Student: This site on the protein-export chaperone SecB mixes greasy side chains, charges and exposed strand backbone. How can one nanobody satisfy all three?

The target sequence is MSEPSVSQQPSNVFEIQRLYVQKQSCQVPHAPGIFQQELKDVKPETTVEMNIQNRSLNNDLFEVTMTFHVTMKIQQQTALSLEVTQAGIFKLVNFDDKQKDFLLSAYCAGILFPYVRKQISDLTQSAGFLPITLPPVNFEQAYQQRQQQQQQQSNAPANTEWEKVTVQ

The starting nanobody is EVQLVESGGGLVQPGGSLRLSCAASGGTLSVPVMGWFRQAPGKEREFVAAINRSRDKTAYADSVKGRFTISADNSKNTAYLQMNSLKPEDTAVYYCAKRDILGVIDWGQGTLVTVSS

The two are predicted to dock like this:
């Protein structure tokens, strides 16, 4: 007896409940002097740091936060320092622990990221600089790469030492 | 797509000095954090030093504090490890590492440092 296999999918629910900027800041610590210099021939150096966190709420709800810290330096001097924490509340029902980890660590990041991209561009422009537009990022591919690196033990350096110099 | 190229390894006598360089290329976002790790024969890879250029922060393993200095040259996208007062225990393959904003670690190919008479 060979019957077609019917996929027994539980009633998986994934919903966006709310999206919001939880926190943001923008500092131009050396204004106005930074705008008065004859530095237009000097290319700014922009660096980006990011952190993703999640926490469980009531009723199958999770808050995912994505924090970006962007620093622009001109000739070793901080021209712009900004931070954006974009958040979302997501409903996840009938997912197992592996599926939840993927959704909260990668899929939701991909949902939040375009909102962060826009906010960073808006803040940069408001600060008197040309807008910074974040390039595309493949959060799902990066998640898979991190999982593979953790499984290999040889790529499990002391993460505590990295954290001494990174943002939260 | 990110490539890290180490240079500056070699043979040196105890008490001597070497300067390692790590040039970074590729990637879609400029991440300010670079570091150095080392692996001696038969041992696990261990942390040596890290620098965050945007926050002007550094960190060192206890075994190298006071002897090693990490620095960076933003214009060349290069990190340096100045190693002074070298000991035979510092003999290892030194790896440059970069942790991208997504938590993926990119490694260089390694450069051998040998400290012996």
């Amino acid at each position: 007896m060979s019957e077609p296999s019917v996929s027994q999918q539980p009633s998986n629910v994934f919903e966006i409940q709310r999206l919001y900027v939880q926190k943001q800041s923008c500092q131009v610590p050396h204004a106005p002097g930074i705008f008065q210099q004859e530095l237009k021939d000097v290319k700014p150096e922009t660096t980006v740091e990011m952190n993703i966190q999640n926490r469980s709420l009531n009723n199958d709800l999770f808050e995912v936060t994505m924090t970006f810290h962007v620093t622009m330096k001109i000739q070793q001097q901080t021209a712009l320092s900004l931070e954006v924490t974009q958040a979302g509340i997501f409903k996840l029902v009938n997912f197992d622990d592996k599926q939840k980890d993927f959704l909260l660590s990668a899929y939701c990041a991909g949902i939040l990221f375009p909102y962060v991209r826009k906010q960073i561009s808006d803040l940069t422009q408001s600060a008197g600089f040309l807008p910074i537009t974040l390039p595309p990022v493949n959060f799902e591919q990066a998640y898979q790469q991190r999982q593979q690196q953790q499984q290999q033990q040889s790529n499990a350096p002391a993460n505590t030492e990295w954290e001494k110099v990174t943002v939260q | 797509e990110v490539q890290l190229v180490e240079s500056g390894g070699g043979l040196v006598q105890p008490g001597g000095s070497l300067r390692l360089s790590c040039a970074a290329s590729g990637g879609t976002l400029s991440v300010p954090v670079m570091g150095w790790f080392r692996q001696a024969p038969g041992k696990e890879r261990e942390f040596v030093a890290a620098i965050n250029r945007s926050r002007d922060k550094t960190a060192y393993a206890d075994s190298v504090k006071g002897r090693f200095t990490i620095s960076a040259d933003n214009s060349k996208n290069t990190a340096y490890l100045q190693m002074n007062s070298l000991k035979p225990e510092d003999t290892a393959v030194y790896y440059c590492a970069k942790r991208d904003i997504l938590g993926v670690i990119d490694w260089g190919q390694g450069t051998l440092v040998t400290v012996s008479s």

Tutor: Each round tests changes on the incumbent, the best design so far. Structures and binding outcomes alike are computed rather than measured. Numbering is sequential, not an antibody scheme. Changed residues belong to the binder, and the partners they touch belong to SecB.

Student: In CDR2, K57 touches V165. In CDR3, L102 meets V137, F139 and A142, and both L102 and I105 make backbone hydrogen bonds, to R146 and Q149 respectively. Would you expect K57Y/L102M/I105S to loosen the hold?

Tutor: Yes, it is predicted to loosen. The variant cannot be placed reliably, so its contacts offer no explanation.

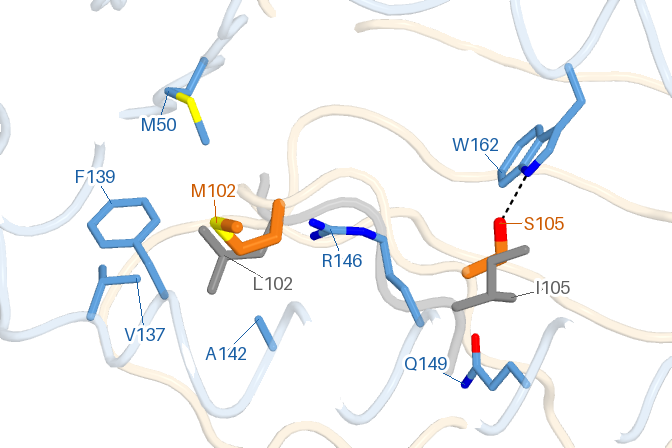
L102M and I105S near target V137, R146 and Q149, with old side chains gray, new ones orange and target residues blue. Each close-up shows one of several predicted models, with close polar atoms joined by dashes; the description keeps to bonds found in a majority of the models.

Student: V33 in CDR1 rests against W162, while N52 in CDR2 hydrogen-bonds to E49 and the V165 backbone. What does V33Y/N52V do to engagement?

Tutor: Predicted engagement weakens, and the placement is again uncertain. Valine's side chain cannot make asparagine's hydrogen bonds, which may contribute.

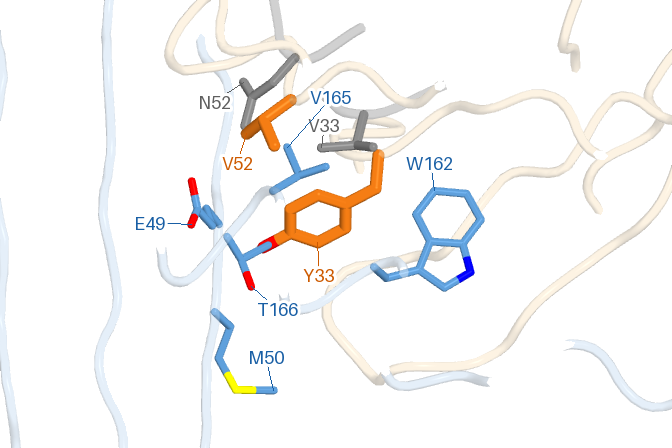
V33Y and N52V beside target E49, W162 and V165.

Student: R99 in CDR3 touches W162 and forms a salt bridge with E163. Where does N52S/R99I, which also replaces that hydrogen-bonding asparagine, stand?

Tutor: Far behind the incumbent in predicted binding, with no dependable geometry. Shortening one polar group and removing a charge could both hurt beside these glutamates.

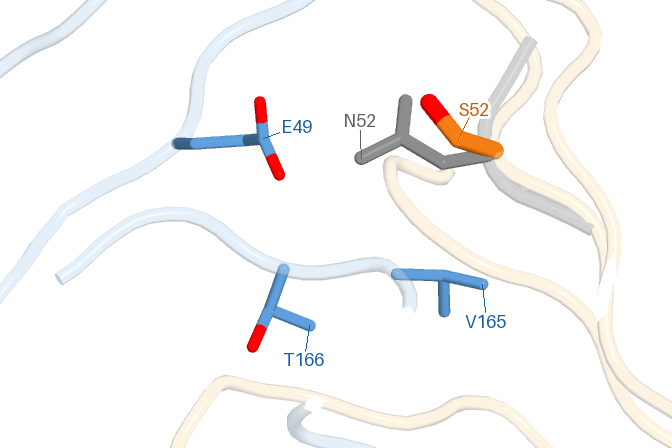
N52S, laid onto the earlier design's pose, with target E49, V165 and T166.

Student: S30 in CDR1 pairs its backbone with V48, and L102 covers the V137 patch. True or false: S30N/L102G costs binding.

Tutor: True, in the prediction. N30 adds a backbone bond to T46, but G102 only grazes the patch, and CDR2 loses its links to T71 and K73. Stripping away leucine's nonpolar surface plausibly outweighs the added bond.

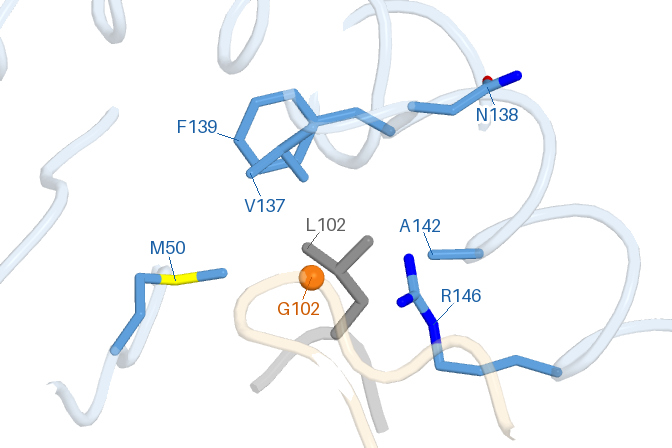
L102G facing target M50, V137, F139, A142 and R146.

Student: Besides S30's bond to V48, A97 in CDR3 touches W162, and I101 lies against V48, E49, M50 and F68. Should S30G/A97L/I101W loosen the grip?

Tutor: No, the modelled grip tightens, and this becomes the incumbent. G30 bonds to the T46 backbone, and L97 stays against W162. W101 keeps V48 and F68, reaches F113, P135 and V137, and pairs its backbone with M50. The large ring probably fills a hydrophobic pocket better, though the three changes share the credit.

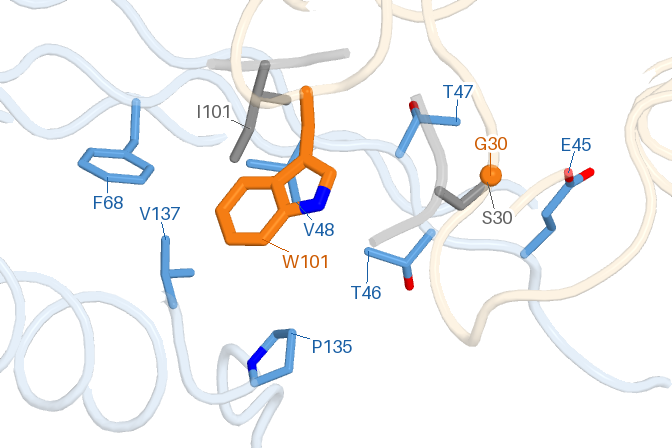
I101W and S30G with target T46, V48, F68, P135 and V137.

Student: I51 in CDR2 has no consistent partner, L97 touches W162, and V104 in CDR3 now skims Q145, R146 and Q149. What is your forecast for I51V/L97T/V104Y?

Tutor: Probably weaker engagement. T97 still touches W162 and Y104 rests on Q145, but the binder's framework loses contacts with A156 and S154. Threonine may be a poorer neighbor for tryptophan than leucine is.

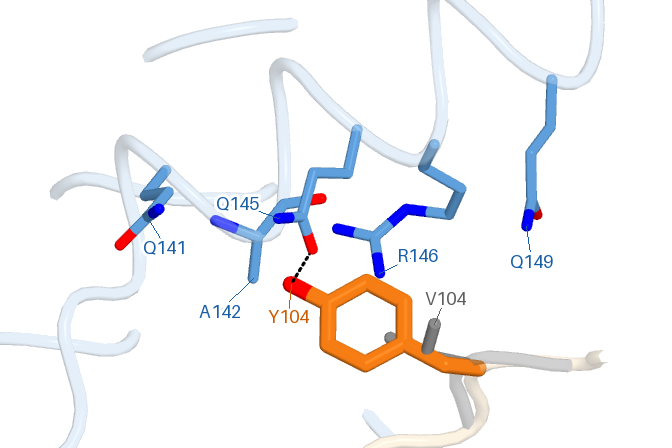
V104Y near target A142, Q145, R146 and Q149.

Student: In CDR2, R53 makes a salt bridge with E45 and a backbone bond to K73, while S54 hydrogen-bonds to T47 and, through its backbone, T71. How does R53L/S54V compare?

Tutor: It is predicted to come out ahead, and both changes carry forward. L53 only brushes K73, but V54 keeps the T71 bond and nestles against T47, V48, E49 and H69. Even polar residues offer carbon surface, and covering it may repay the lost salt bridge.

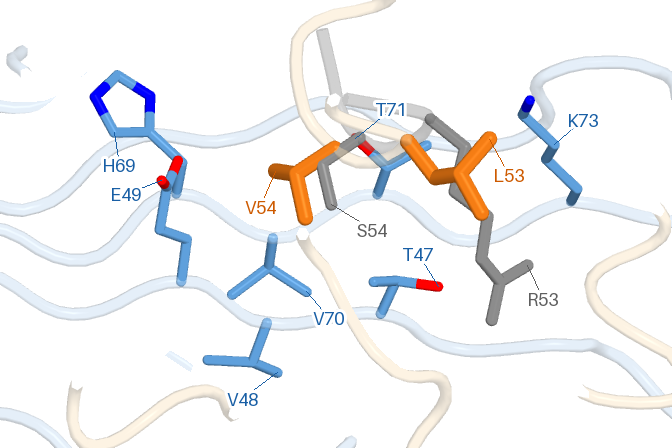
S54V and R53L along target T47, E49, H69, T71 and K73.

Student: D56 in CDR2 pairs with K73, and W101 occupies the pocket by F68 and F113. True or false: D56L/W101V sacrifices binding.

Tutor: True, predicted binding falls. L56 finds no lasting partner, and V101 reaches only V48, E49 and M50. Valine seems too small for the pocket, although the lost salt bridge could contribute.

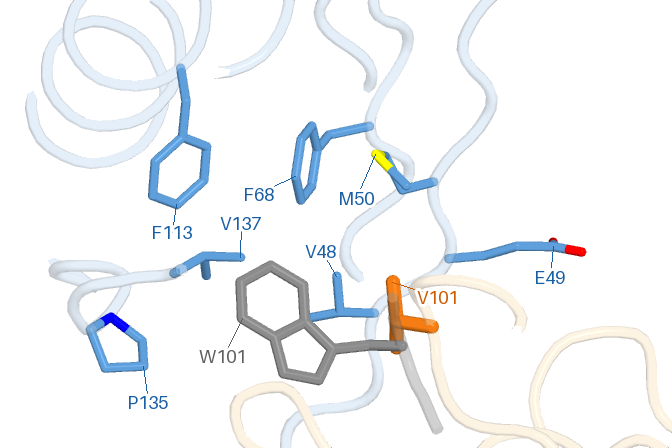
W101V with target V48, M50, F68, F113, P135 and V137.

Student: P32 in CDR1 lies across T47, V48 and E49, L53 brushes K73, and L102 meets M50, V137 and A142. Would P32K/L53F/L102F loosen the hold?

Tutor: Yes, greatly, by prediction. F102 adds F139 and F53 grazes T47, but K32 leaves the strand to bond with the T166 backbone, and G30 loses its bond to T46. Disturbing CDR1's fit on the strand is a plausible cause.

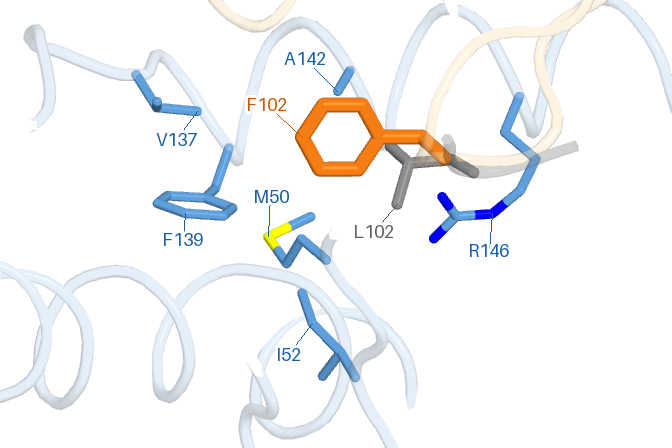
L102F, with the old binder laid onto the new pose, near target M50, V137, F139 and A142.

Student: V33 touches W162, and A59 in CDR2 touches E161. Predict the consequence of V33Y/A59Y.

Tutor: Expect weaker engagement. Y33 trades W162 for V165, T166 and a hydrogen bond to E49, while Y59 meets K164 and V165. The binder's P32, F37 and N52 each lose a contact, so the rings may crowd out existing packing.

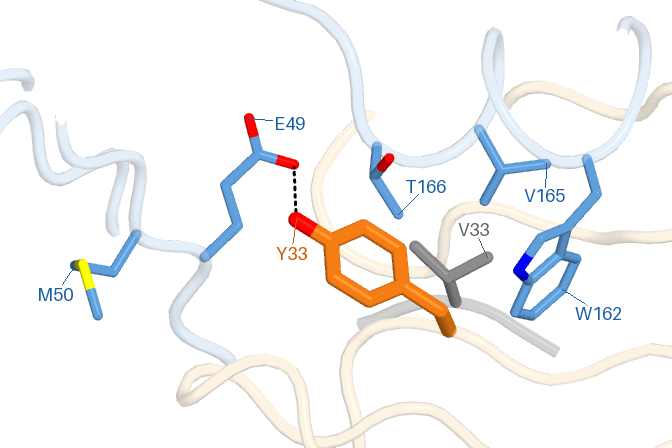
V33Y among target E49, W162, V165 and T166.

Student: P32 sits on the strand, D56 pairs with K73, and G103 in CDR3 skims R146. Where does P32W/D56W/G103L stand?

Tutor: Far behind in the predictions, with no trustworthy arrangement to inspect. Three enlargements may be more than the interface accommodates, but none can be singled out.

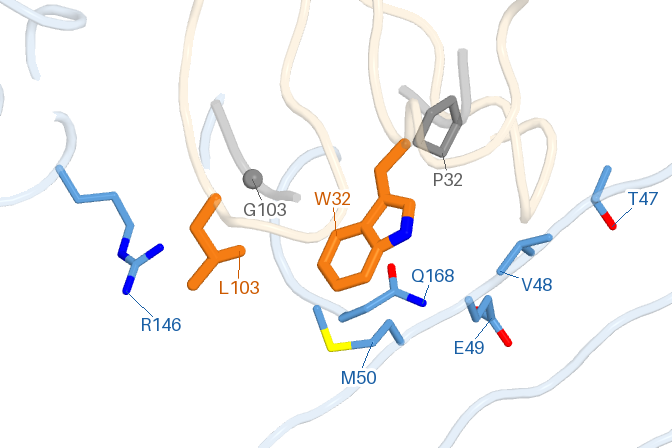
P32W and G103L near target T47, V48, E49 and R146.

Student: In CDR2, L53 and T58 lightly touch K73 and V165 respectively, while V104 rests on Q145. True or false: L53I/T58I/V104I costs binding.

Tutor: False; predicted binding improves, making this the incumbent. I53 settles against T47, I104 extends to R146, and I58 still only grazes V165. Modest gains in packing may explain it, even though D56 loses its salt bridge with K73.

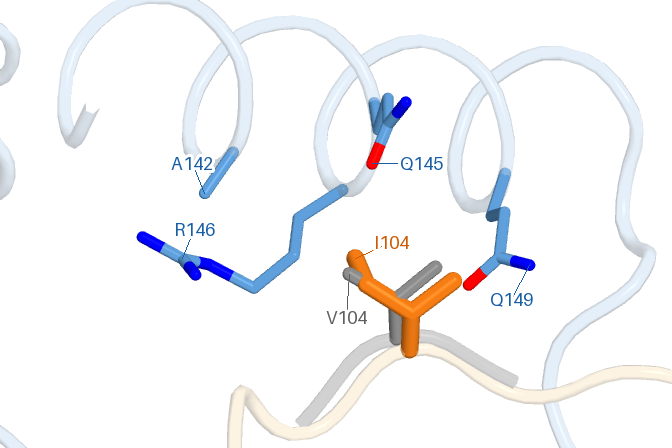
V104I beside target A142, Q145, R146 and Q149.

Student: L29 in CDR1 touches P135, and N52 still bonds to E49 and V165. Would you expect L29Y/N52S to loosen the grip?

Tutor: Yes, it loosens in the model. Y29 adds T46, V48 and L134, and D56 regains K73, but S52 makes neither hydrogen bond and I53 leaves T47. Serine is probably too short to span asparagine's two partners.

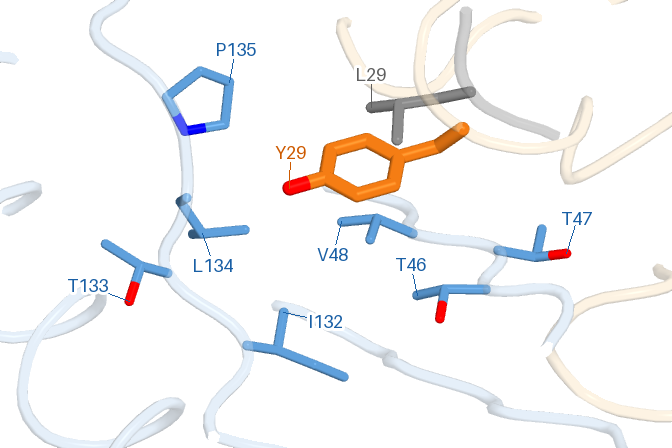
L29Y with target T46, V48, L134 and P135.

Student: Next to N52 and its two bonds, V54 nestles on the strands, while R99 now pairs with E49 and touches T166. What follows from N52Y/V54S/R99S?

Tutor: Much weaker predicted engagement, and the binder shifts position. Y52 bonds to the T166 backbone, S54 has no stable partner, and S99 turns to W162. All three let go of E49, suggesting that this glutamate helps anchor the binder.

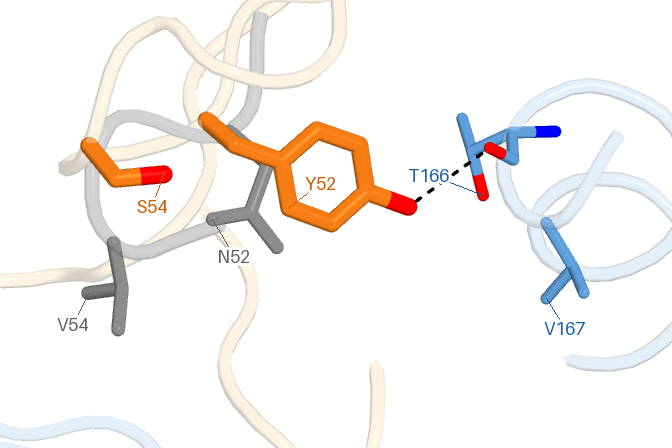
V54S and N52Y, with the old binder laid onto the new pose, near target T166 and V167.

Student: P32 covers T47 through E49, A59 touches E161, and I104 meets Q145 and R146. Where would P32K/A59G/I104V land?

Tutor: Far behind the incumbent, computationally. K32 reaches for T166 and Q168, G59 hardly meets E161, and V104 swaps R146 for A142. The N52 bond to E49 also goes. Both K32 variants abandon that strand contact, which hints that compact proline suits it better.

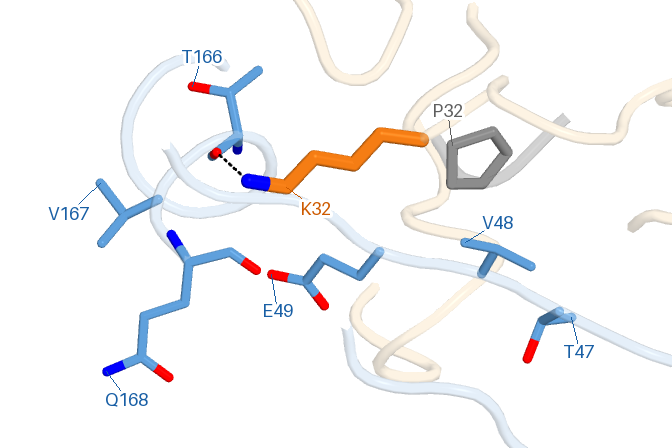
P32K with target T47, E49, T166 and Q168.

Student: V33 touches W162 and V165, L97 touches W162, and L102 meets M50 and V137 with a backbone bond to R146. True or false: V33G/L97Y/L102V gives up binding.

Tutor: True, and the predicted loss is large. G33 has no steady partner, Y97 stays against W162, and V102 keeps its packing partners but loses the R146 bond. The binder's F37 and F47 also shed contacts, so the fit around SecB's W162 is probably disrupted.

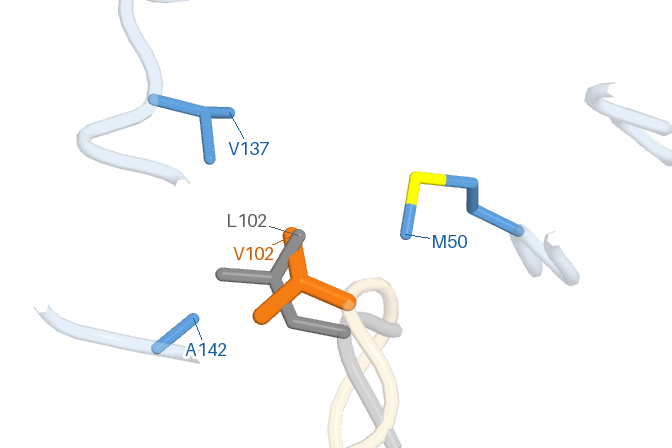
L102V beside target M50, V137 and A142.

Student: Which design comes out best?

Tutor: The one carrying S30G/R53I/S54V/T58I/A97L/I101W/V104I, with a confidently modelled interface and far better predicted binding than the start.

Its sequence is EVQLVESGGGLVQPGGSLRLSCAASGGTLGVPVMGWFRQAPGKEREFVAAINIVRDKIAYADSVKGRFTISADNSKNTAYLQMNSLKPEDTAVYYCLKRDWLGIIDWGQGTLVTVSS

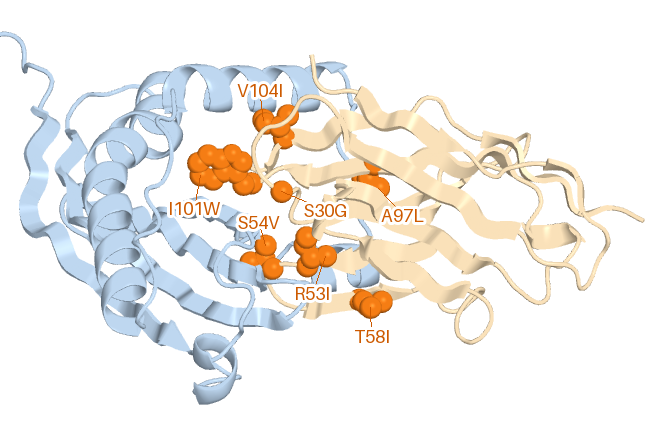
The final complex, with the target pale blue, the binder pale orange and side chains that differ from the start as orange spheres.

Student: So what does SecB want from a binder?

Tutor: The predictions favor a large aromatic at binder position 101 for the pocket around SecB's F68 and F113, with leucine at 102 against M50 and V137. They favor compact nonpolar residues at 32, 53 and 54 along the target's T47 strand, and isoleucine at 104 against Q145 and R146. SecB's W162 suits a nonpolar surround from binder V33, L97, F37 and F47, while its E49 suits polar partners, here binder N52, R55 and R99.

Variants that enlarge position 32, put tyrosine or glycine at 33, shrink 101 or 102, or replace N52 or R99 all fare worse in the predictions. Every round combines changes, so these are patterns rather than isolated effects. They argue against adding bulk or new contacts at the expense of the hydrogen bonds and packing already in place.